# Fitting a helical minibinder to the loops of an isomerase

How does a pair of helices hold on to a surface made largely of loops? This site on 5-carboxymethyl-2-hydroxymuconate isomerase from Gammaproteobacteria mixes charges, exposed backbone and small nonpolar patches, so a binder must make up for the water it displaces. All structures and outcomes here are computed rather than measured, with each change judged by how a prediction rates the interface.

Target sequence: MPHLTIQVTPNVSIAHEESFLKVLNKVLWDSGHFGKATDIKARIIPVETFLVGVEDDEQANGFVYAHLKIMSGRDILIRNQLAEQLVATIEQTLGAEQSGRASLQVCVEVEEISAVYHKKMLNS

Starting binder, 63 residues: SEIERLEEQIEILDDRIPELRAAIKATGGDAALDAELKAVHDARYEVWMRKYRVRRRERRAAQ

Structure prediction before any mutation:
């Protein structure tokens, strides 16, 4: 079930996007909270129109927003653990690439999926 | 226009990025190719920041 969506502003550098997603999916898998690795689905969505704050500052501030949707019934401590791991991994993976640039907010939200969720396999 | 020129520069850099990524993958990693990819990302950031500043200047002049 888990869906990981990474929204990024255009002023964020991700040199190797596939490796970045692979590192994040590996962290989720190694947490032990997911039963099948191929259920972890991650994507990057570039954001073209954005604003951080109420004014368009001379230095354009940016963000990375990671939204993880997981099956319901997870303890809040587990959800917080996953969020902390994702924040730390994003900081570790991307930090050097942003050196000398405008400030970047790394934001993570872990949310339980809706009570109604369907998945079907095609060509399996 | 200045915006159009900057957008064209970003497009050239964005076209180069997947070429470098493919070359790095094909070689199993190469320090010179990694350095070039970093340089392309740095150049893209600078062009994007210039475009941002031009747009910001235009919006403030229109207020």
């Amino acid at each position: 079930m888990p869906h990981l969506t990474i929204q990024v502003t255009p002023n964020v550098s991700i040199a190797h996007e596939e490796s970045f997603l692979k590192v994040l999916n590996k962290v989720l898998w190694d947490s032990g909270h997911f039963g099948k690795a191929t259920d972890i689905k991650a994507r990057i969505i570039p954001v073209e129109t954005f604003l951080v704050g109420v004014e368009d500052d001379e230095q354009a501030n940016g963000f990375v927003y990671a939204h993880l949707k997981i099956m319901s019934g997870r303890d809040i401590l587990i959800r917080n653990q996953l969020a902390e791991q994702l924040v730390a991994t994003i900081e570790q993976t991307l930090g050097a690439e942003q050196s000398g640039r405008a400030s970047l907010q790394v934001c993570v939200e872990v949310e339980e999926i809706s009570a109604v969720y369907h998945k079907k396999m095609l060509n399996s | 226009s200045e915006i159009e020129r900057l957008e064209e520069q970003i497009e050239i850099l964005d076209d180069r990025i997947p070429e470098l990524r493919a070359a790095i993958k094909a070689t199993g990693g190469d320090a010179a190719l990694d350095a070039e990819l970093k340089a392309v990302h740095d150049a893209r950031y600078e062009v994007w920041m210039r475009k941002y500043r031009v747009r910001r200047r235009e919006r403030r002049a229109a207020q």

Each mutant is made from the baseline, the best design so far, and compared with it. Residues belong to the binder unless marked as the target's.

## The aromatic face of helix 2

Y52 lies against target D57 and A60 and hydrogen-bonds to the backbone of that aspartate, while E7 has no stable partner. What does E7Y+Y52F do?

Prediction: The mutant ranks worse, with no reliable placement on the target. Phenylalanine lacks tyrosine's hydroxyl, but either change could be responsible.

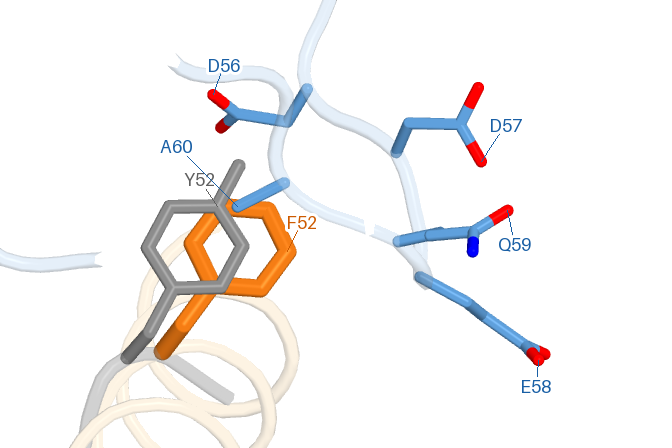
Y52F beside target residues D56 to A60, with the old side chain gray, the new one orange and the target blue. Here and below, any dashes link polar atoms that lie close in one sampled model; the text follows the consensus of the predictions, so the two can differ.

W48 rests on target P10, N11, F50 and A60. R56 contacts the target's acidic loop, D56 to E58, and R60 forms a salt bridge with target D56. How does W48K+R56K+R60W fare?

Prediction: The modelled interface deteriorates and its geometry becomes uncertain. Lysine is probably a poor substitute for a broad ring on a mostly nonpolar patch, though the arginine losses may also matter.

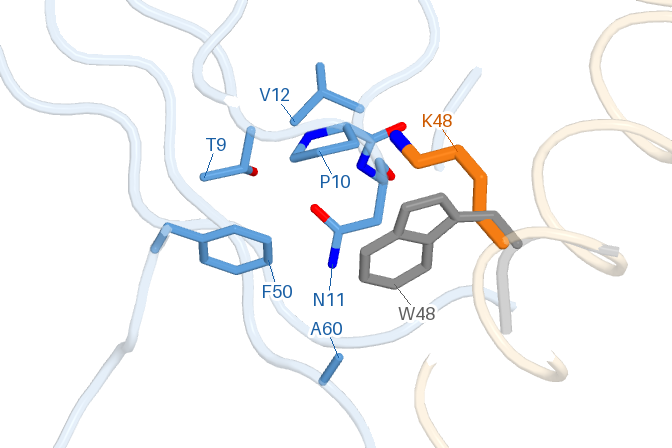
W48K overlaid on the baseline pose, near target P10, N11, F50 and A60.

What if that patch keeps an aromatic partner? L37T+W48F shrinks the tryptophan and also replaces a leucine touching target A15.

Prediction: It ranks worse, without a dependable pose. Both new side chains are smaller and may cover the target less well.

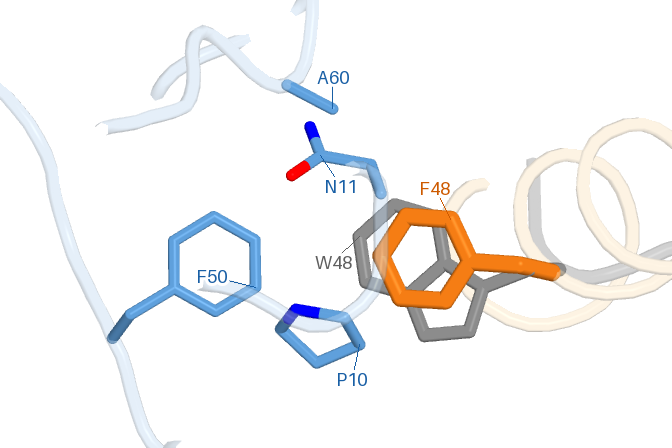
W48F with target P10, N11, F50 and A60.

## The two ends of the site

R21 pairs with target E17 and hydrogen-bonds to the backbone of target I14 and A15. H41 touches target A15, Y52 meets the acidic loop, and D15 has no lasting contact. What follows from D15A+R21Q+H41L+Y52L?

Prediction: The modelled interface deteriorates sharply, leaving no clear pose. Removing a charge at one end and a ring at the other may loosen both.

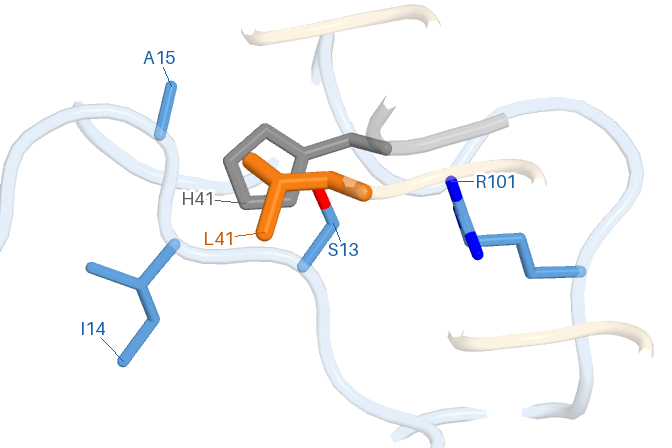
H41L with target S13, I14, A15 and R101.

H41Y+R56N enlarges the ring on target A15 and shortens the side chain along the acidic loop. Where does it rank?

Prediction: Worse, and its placement is unreliable. Tyrosine may crowd its neighbours, or asparagine may lack the reach and charge that suit the loop.

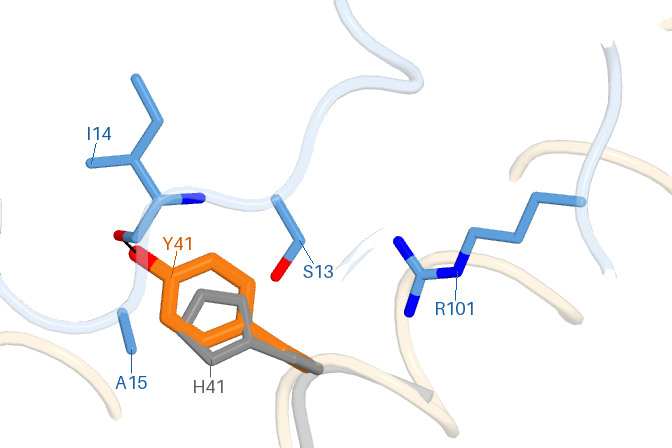
H41Y with target S13, I14, A15 and R101.

D42 forms a salt bridge with target R101, R53 grazes target E58, and R56 and R60 engage target D56. What about D42P+R53K+R56K+R60E?

Prediction: This mutant ranks far worse and has no trustworthy pose. Proline probably disrupts helix 2, while E60 would face a like charge.

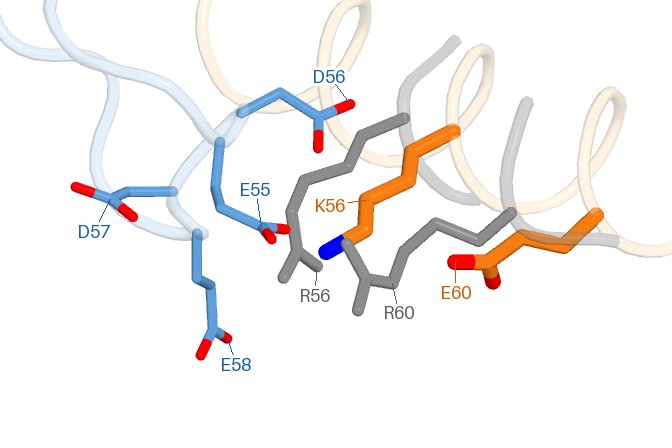
R56K+R60E overlaid on the baseline pose, near target E55 to E58.

How does L37G+R60V affect a design that uses these residues to touch target A15 and pair with target D56?

Prediction: The modelled interface deteriorates, with contacts too uncertain to read. Glycine offers no side chain and valine no charge, and both tend to destabilize helices, any of which could contribute.

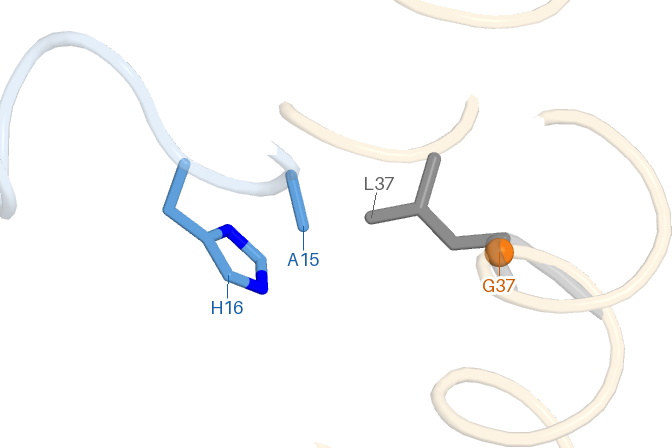
L37G overlaid on the baseline pose, near target A15 and H16.

M49 and Y52 both lean on target A60. What happens with M49G+Y52K?

Prediction: It ranks far worse and cannot be placed with confidence. A positive charge near the acidic loop apparently cannot replace the packing of these two residues.

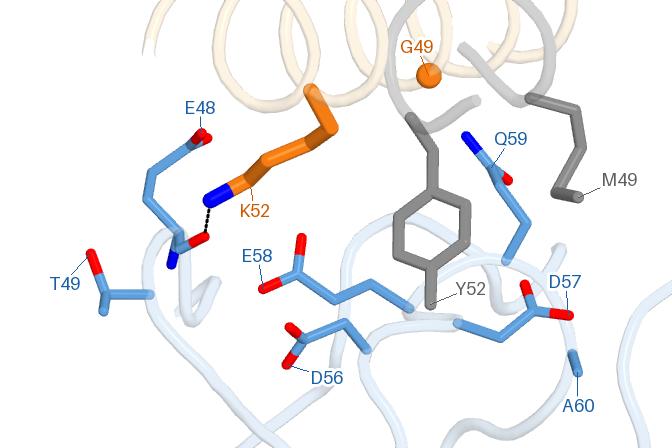
M49G+Y52K with target E48, T49 and D56 to A60.

The baseline is still the starting design, with H41 on target A15, Y52 on target D57 and A60, and E11 and R55 unengaged. What does E11K+H41L+Y52F+R55K do?

Prediction: The modelled interface improves, and this becomes the baseline. L41 keeps the contact with target A15. F52 gives up the hydrogen bond but lies along target D57 to A60. The backbone bond from R56 moves from target D56 to E58, R60 pairs with target E58, and Q63 bonds to target D56. Neither lysine finds a steady partner, so better nonpolar fit at 41 or 52 is plausible, though no change is isolated.

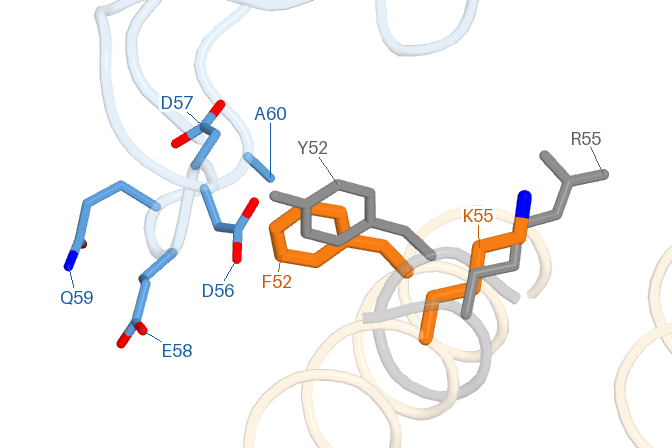
Y52F+R55K with target D56 to A60.

## Helix 1 and the loop around target A15

R21 holds target E17 and the nearby backbone, whereas E7 holds nothing steadily. How does E7Y+R21S rank?

Prediction: Far worse, with no settled pose. Serine is short and neutral, so arginine's partners are probably left unattended. Y7 may also contribute.

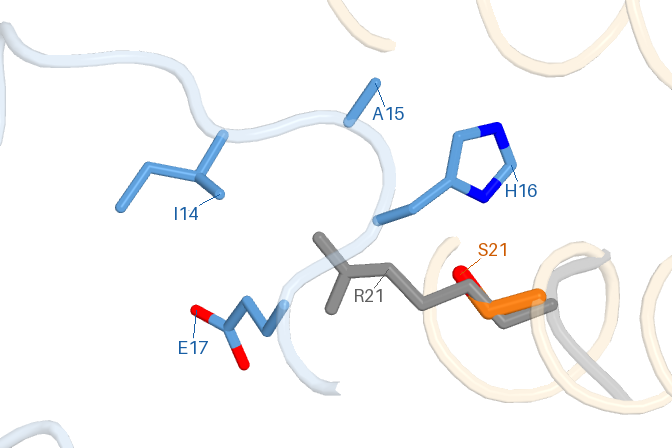
R21S overlaid on the baseline pose, near target I14 to E17.

Neither E7 nor I17 touches the target consistently. What comes of E7Y+I17K?

Prediction: The modelled interface deteriorates greatly and the pose is uncertain. The old contacts do not explain this. Every mutant carrying E7Y has ranked worse, which casts suspicion on it without isolating it.

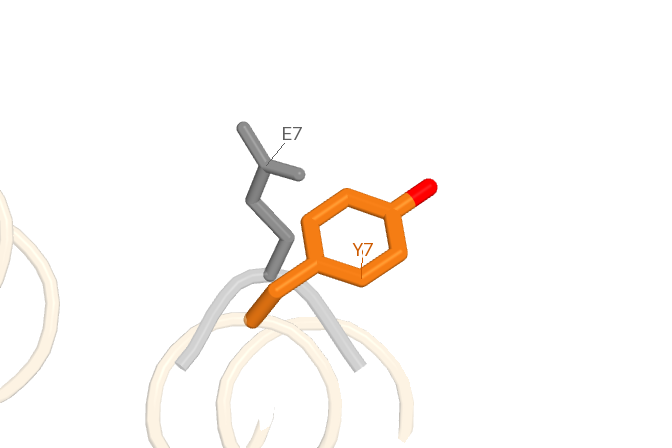
E7Y, with no target residue near enough to draw.

Now take I17K+R21S+D34E. I17 is unengaged, R21 holds target E17 and the adjacent backbone, and D34 just brushes target H16. Which way does it go?

Prediction: It ranks better and is carried forward. K17 pairs with target E17, bonds to the backbone of target I14 and rests on target A15, which S21 only grazes. The longer E34 hydrogen-bonds to target H16. Lysine seems to inherit arginine's role from one helical turn away, which could explain why R21S is tolerated here.

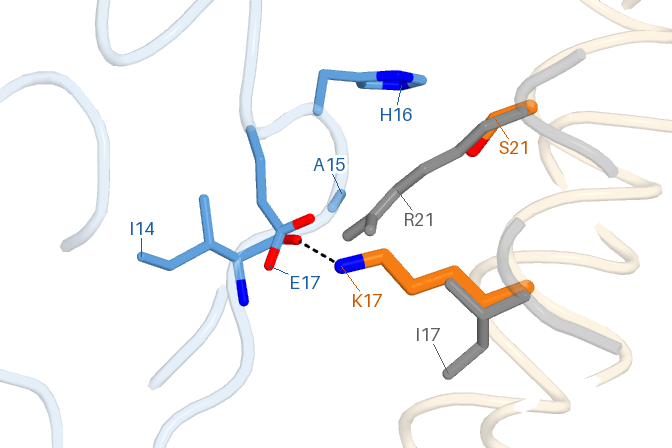
I17K+R21S with target I14, A15, H16 and E17.

I24 sits against target H16, and K38 has no regular partner. What is the effect of I24S+K38Y?

Prediction: The modelled interface improves, giving a new baseline. Y38 lies against target A15 and E97. S24 hardly reaches target H16, which now bonds to S21 and touches L37. The added ring may help, as may the room left around the histidine.

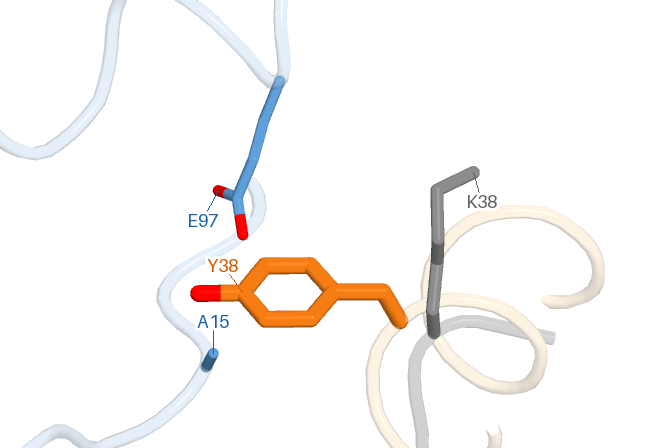
K38Y with target A15 and E97.

S21 hydrogen-bonds to target H16, while S24 skims it. How does S21E+S24I compare?

Prediction: It ranks worse. Both new residues touch target H16, and E21 bonds to its backbone, but L37 loses target A15 and R56 loses a salt bridge to target E58. Extra bulk here may shift the binder at the expense of other contacts.

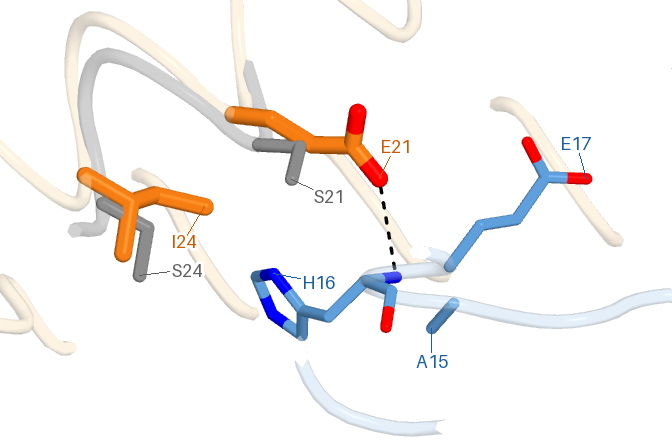
S21E+S24I with target A15, H16 and E17.

## The helical scaffold and the centre of the site

P18 in helix 1 and V54 in helix 2 make no sustained target contact. What does P18A+V54A do?

Prediction: The mutant ranks better and becomes the baseline, although neither alanine engages the target. F52 gains contact with target D57 and R56 pairs with target D56, while target E58 loses its backbone bond to R56 and its salt bridge to R60. Alanine favors helices more than proline or valine does, so the benefit may come through the scaffold.

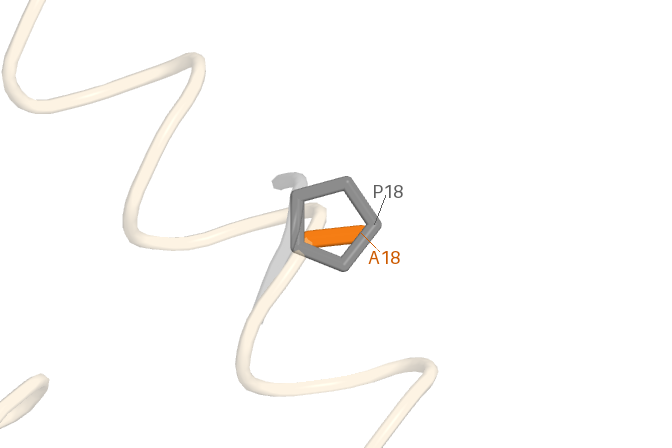
P18A, with no target residue near enough to draw.

Y45 lies on target N11 and R101 and bonds to the backbone of target A102. K17 pairs with target E17, S21 bonds to target H16, and F52 meets target D57, E58 and A60. What about K17T+S21Q+Y45M+F52Y?

Prediction: The modelled interface deteriorates severely, and no reliable pose emerges. Having no positive charge at either 17 or 21 is one likely cost, and losing the central ring is another.

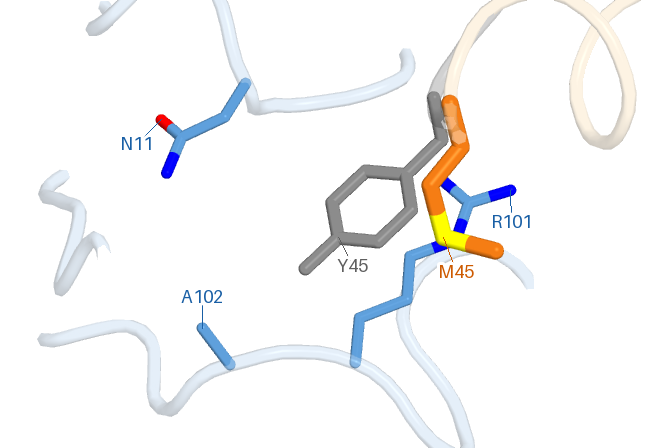
Y45M overlaid on the baseline pose, near target N11, R101 and A102.

K25 pairs with target E18 but sits near the like charge of target K22. E34 bonds to target H16, and D42 and Y45 share target R101. How does K25L+E34G+D42E+Y45M fare?

Prediction: It ranks far worse, with its placement in doubt. Any relief of repulsion is probably outweighed by lost polar bonds and ring packing, though the individual costs cannot be separated.

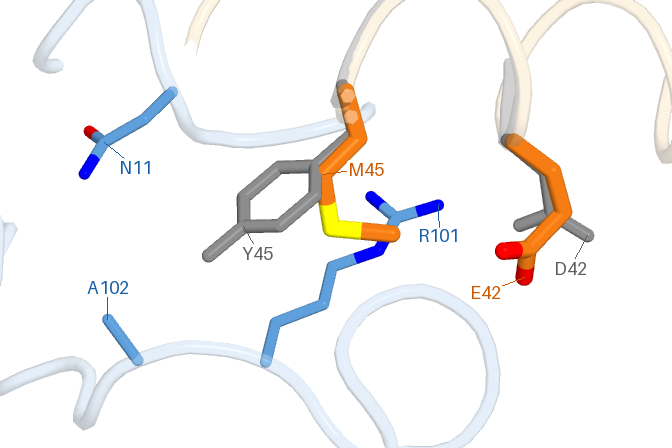
D42E+Y45M overlaid on the baseline pose, near target N11, R101 and A102.

## The whole interface

The best design carries E11K+I17K+P18A+R21S+I24S+D34E+K38Y+H41L+Y52F+V54A+R55K. It ranks far better than the start, and its interface is predicted with confidence.

Final sequence: SEIERLEEQIKILDDRKAELSAASKATGGDAALEAELYAVLDARYEVWMRKFRAKRRERRAAQ

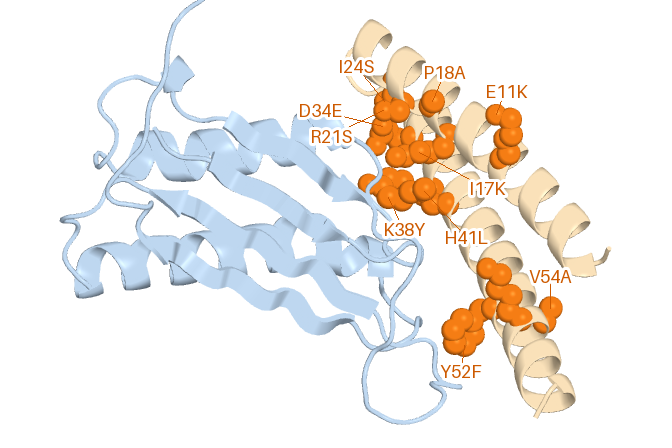
The final complex, with the target pale blue, the binder pale orange and side chains that differ from the start as orange spheres.

The predictions favor a nonpolar stripe along helix 2. L37, Y38 and L41 surround target A15, Y45 covers target N11 and R101, W48 spans target P10 and F50, and M49 and F52 meet target A60.

Around that stripe they favor complementary charges: K17 for target E17, K25 for target E18, D42 for target R101, K51 for target E48, and R56 and R59 for the acidic loop. S21 and E34 supply hydrogen bonds to target H16, and R44 supplies one to the backbone of target P10. Alanine appears to suit scaffold positions 18 and 54.

Because the changes come in groups, the cautions are tentative. The predictions disfavor smaller side chains at 37 and 48, losing the ring at 45 or 52, leaving target E17 without a positive partner, stripping arginines from beside the acidic loop, tyrosine at 7, and glycine or proline within helix 2.